# Designing a minibinder against a putative archaeal adenylate kinase

The target was a putative adenylate kinase from Archaea.

Target sequence: MEERYVLAVSGTPGTGKTTVCDVLEALGWKVLSLEDLASEHGCLEEVDANDGAAPIDIHRLAEAWEAPKNGRHVVDGHLAHFLDVDGVVLLRCPPTSLRERLQQRGYSEAKIRANVEWEMTSGHWAELLEFEIDLPIIEFNTASMSIEALAEAIVAWCNDGLPSVELIHQASEAIDWLGESLN

Starting binder sequence: MKIRFNNIEFSSKKDLIKFMKALQAIILSGSREQRKEHLEEFKEVLPDNDDAYDYLQKVIDDYDQ

Folding the sequences together gives this model.
């Protein structure tokens, strides 16, 4: 009997969130799109003329959304860690690889720079810490492992009961892209 | 209790967040002058953490290369 889990799959655009979620879906997980959830709950704001995307009122969505009661689900979205989930899968990508992937998506240079700089400065860890999102977190460098190995690691993490330590101690092991270049 | 992030020790989560905000401000800055201003602002809010200051200084020195 599989235990019930709801995971956030978070990370900067281009880190491989949708690809990992597609593999989990093939393994029987249900995939929820953060944007679709926001639309269903009236939490999409007006489209931003600068990038054509509708911003999400994530705090209102977090209050309105009720997590599924059974089965295994992932929420695919860069703000999914704000929702009522059991654990967070945080995908990281080397800034140079991320720049290349976002260029292939046709992002403007300003949008590429914003996302790359967010990744360089551990922006998602800053959010987790600032908003005290004290959940089990597992962090992956998506450039260092295959998508299949990544999905297997997520499933194993769930089968082990989402082992974790306190948020501040989890943060101490966070990938530091800038620290690597400074040495 | 000591908190470690980026191989730097902090006395509190509040101090760590000050460091992360300073790092973000430095990286988002458009000029070396703006980066140095953010570094000096950081020194004023967390004057007792030389390791954090040195990290930010080194980021400034290497980011423009």
């Amino acid at each position: 009997m599989e235990e019930r889990y709801v995971l956030a799959v978070s990370g900067t655009p281009g880190t491989g969130k949708t690809t990992v979620c597609d593999v989990l879906e093939a393994l029987g997980w249900k995939v929820l799109s953060l944007e679709d959830l926001a639309s269903e709950h009236g939490c999409l704001e007006e489209v931003d003329a600068n990038d054509g995307a509708a911003p999400i009122d994530i705090h209102r969505l977090a209050e309105a959304w009720e997590a599924p009661k059974n089965g295994r689900h992932v929420v695919d979205g860069h703000l999914a860690h704000f929702l009522d989930v059991d654990g967070v899968v945080l995908l990281r990508c080397p800034p140079t690889s991320l720049r290349e992937r976002l260029q292939q998506r046709g992002y403007s240079e300003a949008k590429i720079r914003a996302n790359v700089e967010w990744e360089m400065t551990s922006g998602h860890w800053a959010e987790l810490l600032e908003f005290e999102i004290d959940l089990p977190i597992i962090e992956f460098n998506t450039a260092s492992m295959s998508i299949e190995a990544l999905a297997e690691a997520i499933v194993a993490w769930c089968n082990d009961g989402l082992p974790s330590v306190e948020l501040i101690h989890q943060a101490s092991e966070a990938i530091d892209w800038l620290g690597e270049s400074l040495n | 209790m000591k908190i470690r992030f980026n191989n730097i020790e902090f006395s509190s989560k509040k101090d760590l967040i000050k460091f992360m905000k300073a790092l973000q401000a430095i990286i988002l800055s458009g000029s070396r002058e703006q980066r140095k201003e953010h570094l000096e602002e950081f020194k004023e809010v967390l004057p007792d953490n030389d390791d954090a200051y040195d990290y930010l200084q080194k980021v400034i020195d290497d980011y423009d290369q």

Every structure described here, and every gain, loss or lack of change in binding, is a computational estimate rather than a measurement.

## 1. Met20→Trp and Tyr63→Ala

The binder substitutions Met20→Trp and Tyr63→Ala were together predicted to diminish binding severely. In the starting design, Met20 on helix 1 lay against the target's Trp125, Ala126 and Leu129, while Tyr63 on helix 3 hydrogen-bonded to target Glu117. The variant could not be placed reliably on the target. A rigid indole may not fit where flexible methionine did, but losing the tyrosine could also have mattered. The starting design remained the parent.

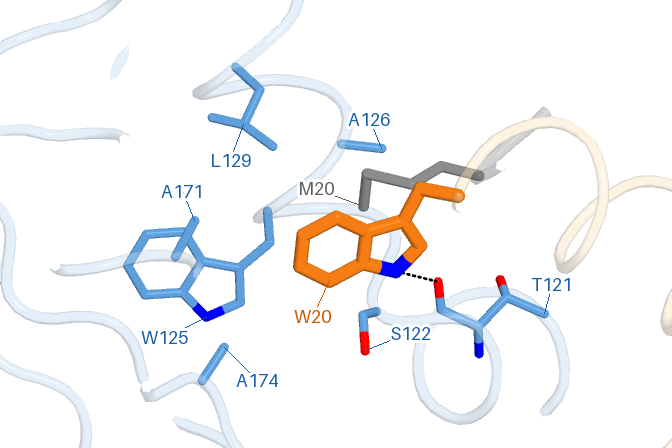
Binder Met20→Trp, with the old side chain in gray, the new one in orange, and target residues including Trp125, Ala126 and Leu129 in blue. In every panel, a dashed line is a polar contact in that particular model; some don't hold up in repeat predictions, and the text doesn't count them.

## 2. Asn6→Arg and Tyr63→Phe

Combining Asn6→Arg with Tyr63→Phe gave a poorer predicted binder, and the parent was kept. The binder's loop residue Asn6 had rested on target Asp176. Arginine might in principle pair with that carboxylate, but no dependable binding mode emerged to show it. Phenylalanine lacks the hydroxyl that bonded to target Glu117, a possible cost that could not be separated from the loop change.

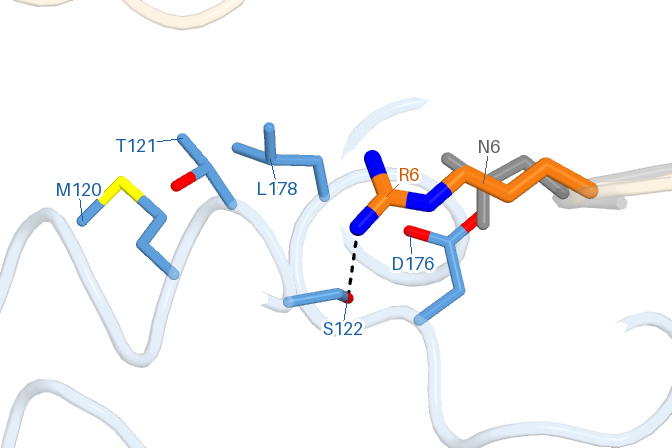
Binder Asn6→Arg, shown with target Ser122, Asp176 and Leu178.

## 3. Met1→Gln and Ile27→Val

With Met1→Gln and Ile27→Val, the modelled interface improved. The binder's N-terminal methionine had only grazed target His169, whereas glutamine formed a hydrogen bond to it. On helix 1, Val27 kept isoleucine's packing against target Glu117 and Thr121 with a smaller side chain. The new hydrogen bond is the more visible explanation, although neither substitution was tested alone. This design became the parent.

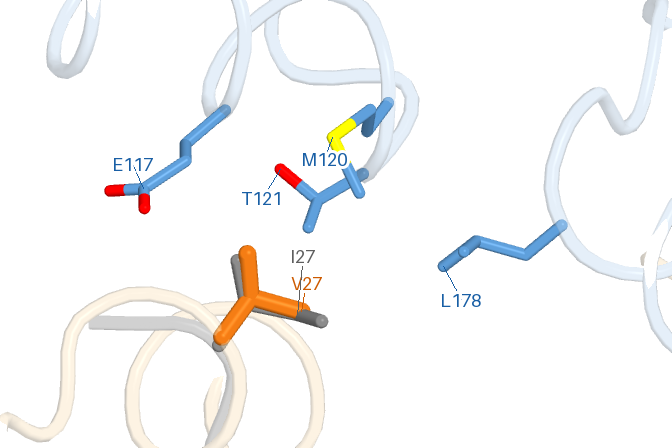
Binder Ile27→Val, shown with target Glu117, Met120 and Thr121.

## 4. Leu23→Glu

Leu23→Glu was predicted to be strongly deleterious. Leu23, on the binder's helix 1, had nestled against target Thr121 and Leu178, and with glutamate there the complex had no well-defined arrangement. A carboxylate would probably have to shed water in this largely nonpolar spot without gaining a compensating charge. The substitution was dropped.

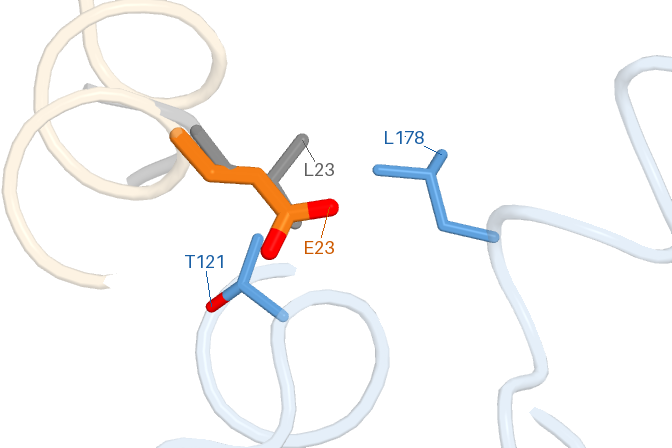
Binder Leu23→Glu beside target Thr121 and Leu178.

## 5. Lys21→Gln, Leu23→Ile and Leu28→Gln

The helix 1 substitutions Lys21→Gln, Leu23→Ile and Leu28→Gln were predicted to be roughly neutral as a set, so the parent stood. Gln21 gave up the salt bridge to target Glu130, Ile23 held target Thr121 but not Leu178, and Gln28 only brushed target Glu117, where leucine had packed. Binder Phe5 and Ile17 also lost their respective contacts with target Trp125 and Glu130. The contacts do not explain why these losses cost so little, though position 23 did stay hydrophobic.

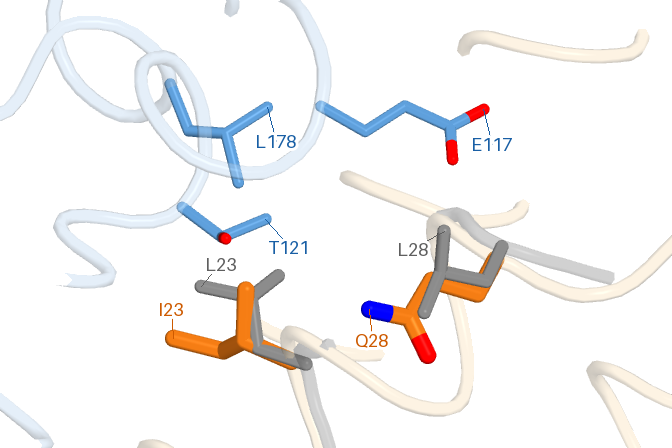
Binder Leu23→Ile and Leu28→Gln, shown with target Glu117, Thr121 and Leu178.

## 6. Asp62→Glu

Asp62→Glu left the expected affinity essentially unchanged and was not adopted. Near the end of the binder's helix 3, either acid leaned on target Leu182. The extra methylene preserved the charge and brought no new partner.

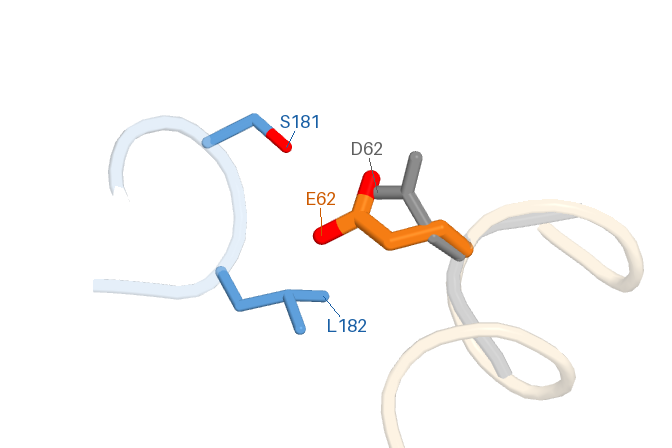
Binder Asp62→Glu beside target Ser181 and Leu182.

## 7. Leu23→Asp

The modelled interface deteriorated sharply with Leu23→Asp, and the parent was retained. As with glutamate, no trustworthy complex was obtained once the leucine facing target Thr121 and Leu178 was replaced. Acids of both lengths had now fared badly, suggesting that the trouble lay in exchanging nonpolar packing for a charge.

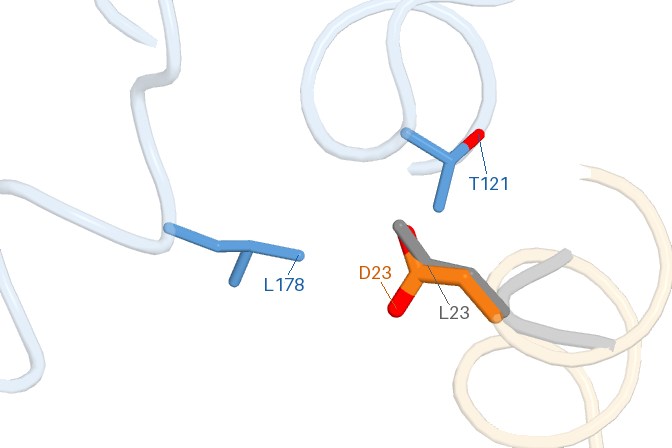
Binder Leu23→Asp near target Thr121 and Leu178, with the variant superimposed on the parent's pose.

## 8. Gln24→Ile

Gln24→Ile was expected to reduce affinity and was set aside. Isoleucine on the binder's helix 1 still met target Thr121, as glutamine had, but binder Phe5 came away from target Trp125. That contact also disappeared in the neutral design 5, so it is at best a partial explanation.

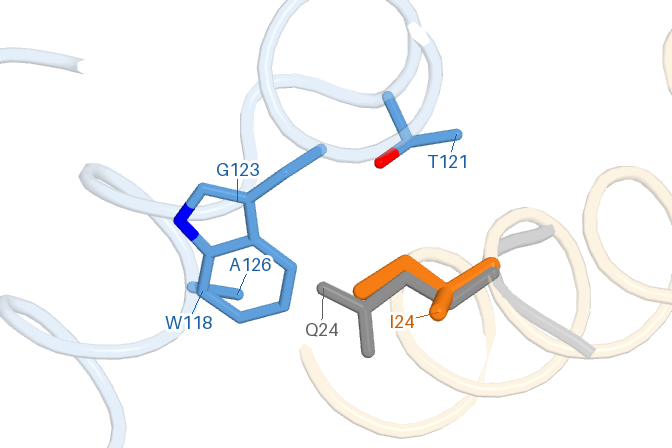
Binder Gln24→Ile, shown with target Trp118, Thr121 and Ala126.

## 9. Gln1→Trp, Leu23→Ala and Lys58→Glu

Together, Gln1→Trp, Leu23→Ala and Lys58→Glu produced a much poorer predicted binder. In the parent, Gln1 bonded to target His169, Leu23 covered target Thr121 and Leu178, and Lys58 lay along target Leu182. The variant's position on the target was too uncertain to assign contacts. Alanine may be too small to replace leucine's packing, but the N-terminal change or the charge reversal on helix 3 could share the blame. None was carried forward.

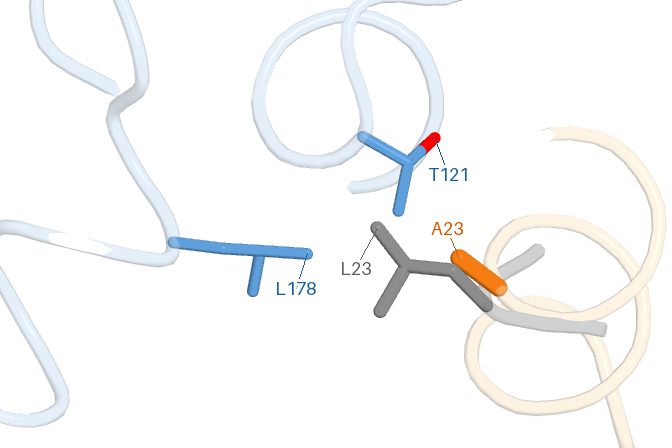
Binder Leu23→Ala beside target Thr121 and Leu178.

## 10. Asp62→Leu

Asp62→Leu was predicted to boost binding, and this design became the parent. Where aspartate had contacted only target Leu182, leucine reached Ser181 as well. Binder Val59 also settled against Leu182, although binder Tyr55 lost its hydrogen bond to the backbone of target Gly179. Since glutamate here had been neutral, the gain probably came from offering this end of the target a nonpolar surface, more than from added length.

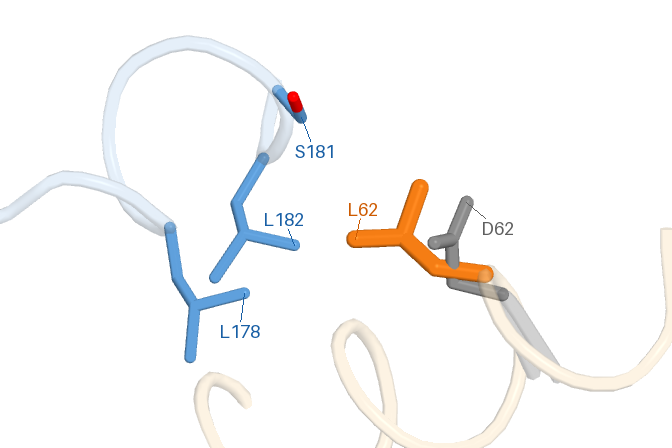
Binder Asp62→Leu, shown with target Leu178, Ser181 and Leu182.

## 11. Gly30→Glu and Tyr55→Asn

Pairing Gly30→Glu with Tyr55→Asn was expected to reduce affinity greatly. Tyr55 on the binder's helix 3 had hydrogen-bonded to target Asp176 and packed against both it and Leu182; the short asparagine scarcely reached Leu182. Glu30, at a binder loop position with no steady partner before, merely skimmed target Arg113.

Binder Phe5 also lost target Trp125 and Ala171, and Val59 lost target Leu182, while Lys13 and Ile17 picked up target Ile168 and Leu129, respectively. Removing the tyrosine seems the likelier cause, though it was not isolated. The parent was unchanged.

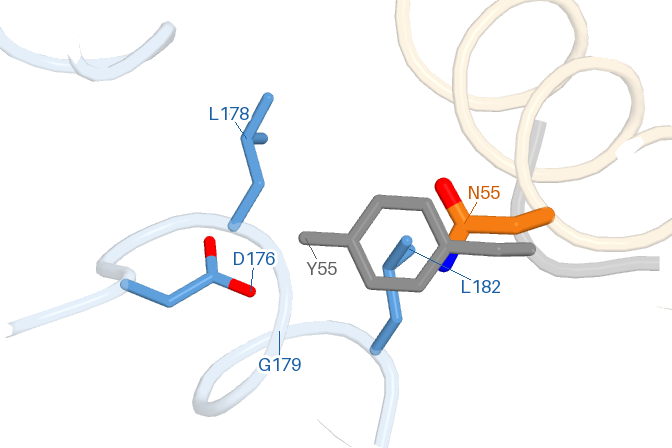
Binder Tyr55→Asn, shown with target Asp176, Gly179 and Leu182.

## 12. Lys13→Glu, Val27→Met and Lys58→Ile

With Lys13→Glu, Val27→Met and Lys58→Ile, the modelled interface deteriorated markedly, and the design was discarded. Binder Lys13 had formed a salt bridge with target Glu132 and a hydrogen bond to the backbone of target Leu129. Glu13, perhaps repelled by Glu132, lay against target Ile168 instead. Met27 kept target Glu117 but lost Met120 and Thr121, while Ile58 added target Leu178 and Ser181 to the existing Leu182 contact.

The whole binder shifted. Its Phe5, Asn6 and Asn7 found new contacts, but its Met20, Lys21 and Leu23 lost their interactions with target Trp125, Glu130 and Thr121, respectively. The weakened grip of helix 1 apparently outweighed the gains, though no single substitution can be blamed.

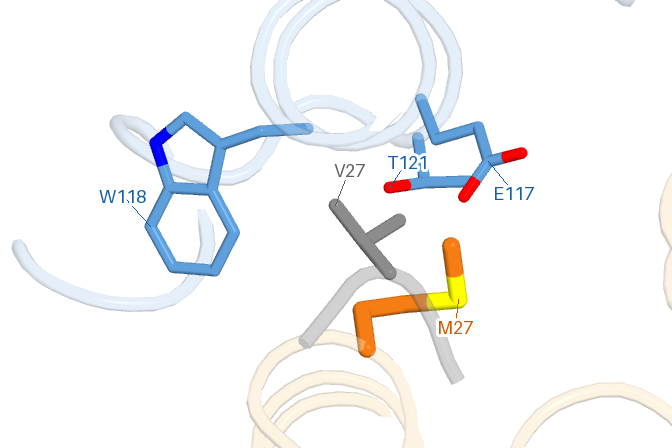
Binder Val27→Met near target Glu117, Trp118 and Thr121, with the parent superimposed on the new pose.

## 13. Ile17→Leu

Ile17→Leu gave a better predicted binder, which took over as the parent. Both isomers packed against target Glu130 from helix 1, and on helix 3 binder Tyr55 regained its hydrogen bond to the backbone of target Gly179. Leucine's different branching and greater helix propensity may have seated the binder better, but the local contacts do not reveal the cause.

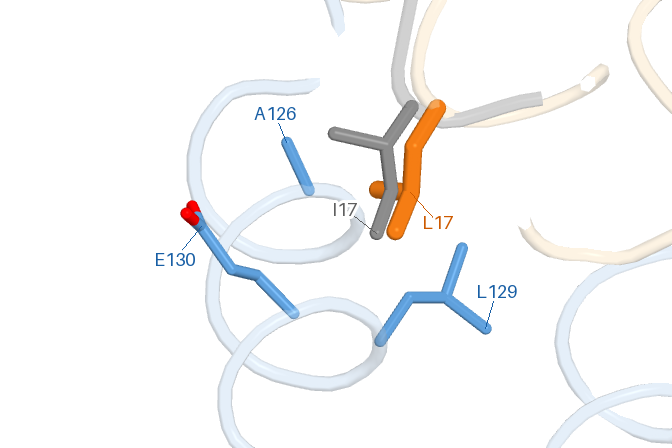
Binder Ile17→Leu, shown with target Ala126, Leu129 and Glu130.

## 14. Met20→His and Lys21→Leu

Met20→His with Lys21→Leu was predicted to be deleterious and was not kept. His20 made hydrogen bonds to target Thr121 and still touched Ala126, but gave up methionine's packing against target Trp125 and Leu129. Leu21 lost the salt bridge to target Glu130 and found no lasting partner. Elsewhere, binder Phe5 left target Ala171, and Lys13 traded its backbone bond to target Leu129 for packing against Glu132. The new polar contacts apparently did not repay the combined losses.

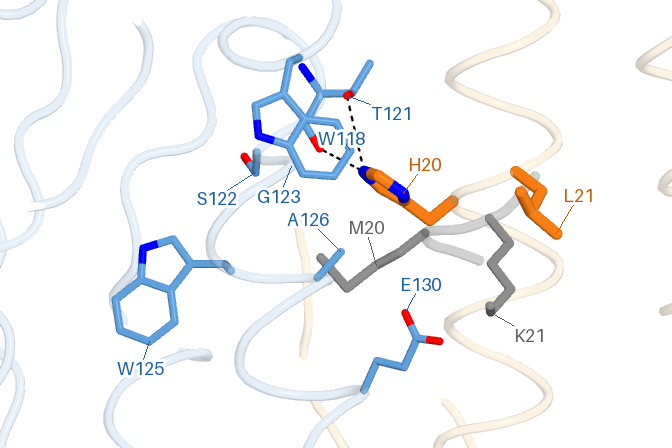
Binder Met20→His and Lys21→Leu, shown with target Thr121, Trp125, Ala126 and Glu130.

## 15. Met20→Thr and Lys21→Tyr

Met20→Thr and Lys21→Tyr were jointly predicted to diminish binding, leaving the parent in place. Of methionine's contacts, the small threonine retained only a glancing one with target Ala126. Tyr21 replaced the salt bridge to target Glu130 with a hydrogen bond and packing. Binder Lys13 made the same trade as in design 14, and Tyr55 gained packing against target Gly179. Since position 21 remained engaged, uncovering the hydrophobic patch beneath Met20 was the more plausible cost.

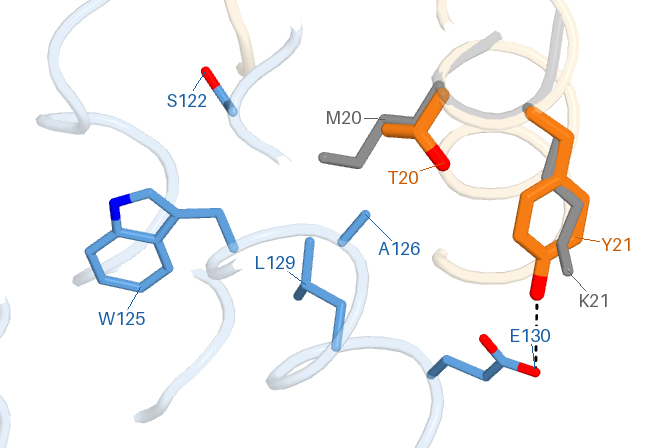
Binder Met20→Thr and Lys21→Tyr, shown with target Trp125, Ala126, Leu129 and Glu130.

## 16. Asn6→Phe, Lys13→Leu and Lys21→Tyr

The combination of Asn6→Phe, Lys13→Leu and Lys21→Tyr was expected to enhance affinity, and it became the parent. Phe6 lay against target Asp176, as asparagine had, and neighbouring Phe5 gained target Ala174. Leu13 exchanged lysine's polar bonds to target Leu129 and Glu132 for packing against both. Tyr21 again hydrogen-bonded to target Glu130.

The salt bridges were thus dispensable in this setting, perhaps because nonpolar contact compensated, but the credit cannot be divided. Tyr21's presence here also supports the inference that Thr20 was the liability in design 15.

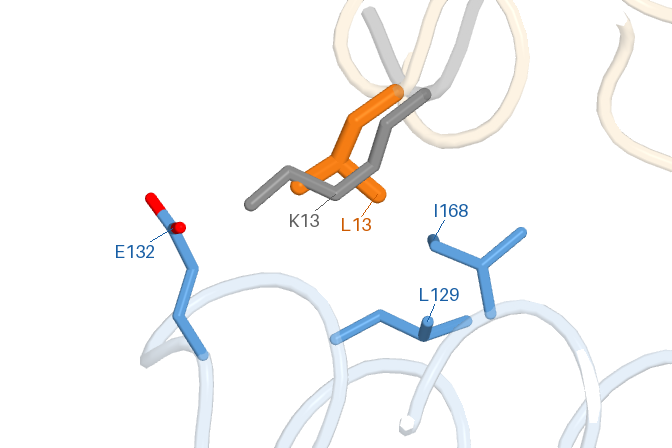
Binder Lys13→Leu, shown with target Leu129, Glu132 and Ile168.

## 17. Val59→Ile

Val59→Ile was predicted to be about neutral, and valine was retained. From the binder's helix 3, both side chains contacted target Leu178 and Leu182, so the additional carbon seemed to add little.

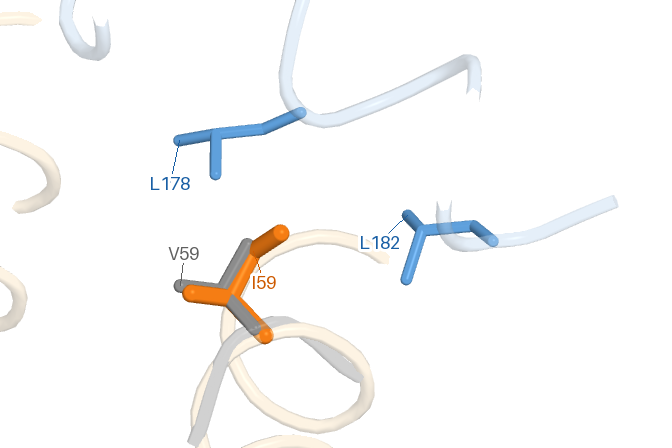
Binder Val59→Ile beside target Leu178 and Leu182.

## The resulting binder

Design 16 was the best overall, a far better predicted binder than the start, with a confidently modelled interface. It carried Met1→Gln, Asn6→Phe, Lys13→Leu, Ile17→Leu, Lys21→Tyr, Ile27→Val and Asp62→Leu.

Final binder sequence: QKIRFFNIEFSSLKDLLKFMYALQAIVLSGSREQRKEHLEEFKEVLPDNDDAYDYLQKVIDLYDQ

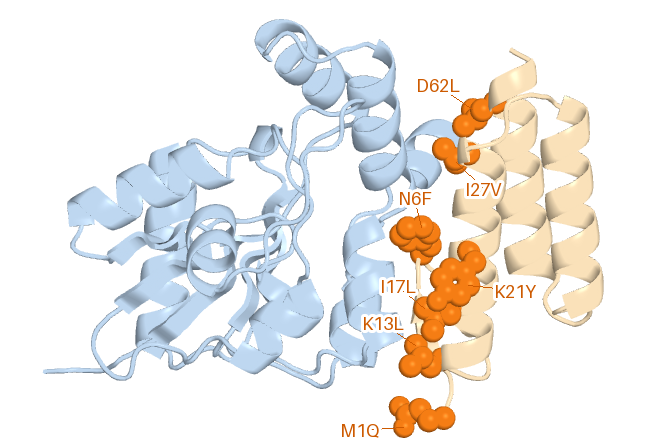
The final complex, with the target in pale blue, the binder in pale orange, and side chains that differ from the start as orange spheres.

## What this target wants from a binder

The predictions favor a largely hydrophobic face on binder helix 1. Position 23 suits leucine against target Thr121 and Leu178, with isoleucine tolerated in one combination. Position 20 suits methionine over target Trp125 and Ala126, although its replacements were never tested alone. Leucine is preferred to isoleucine at 17, and Leu13, Tyr21 and Val27 each belonged to a beneficial combination.

On binder helix 3, the models favor leucine over an acid at 62 and valine or isoleucine at 59, both against target Leu182. Tyrosine at 55 appears valuable for combining packing with hydrogen bonds to target Asp176 and Gly179. Near the binder's N-terminus, Ile3 covers target Ile168, Phe5 lies against target Trp125, Ala171 and Ala174, and Phe6 rests on target Asp176, though none was probed individually.

The predictions argue most clearly against an acid at binder position 23, and also against isoleucine at 24. With less certainty, because other substitutions accompanied them, they disfavor alanine at 23, tryptophan or a smaller polar residue at 20, asparagine at 55, glutamate at 13, and removal of the tyrosine at 63.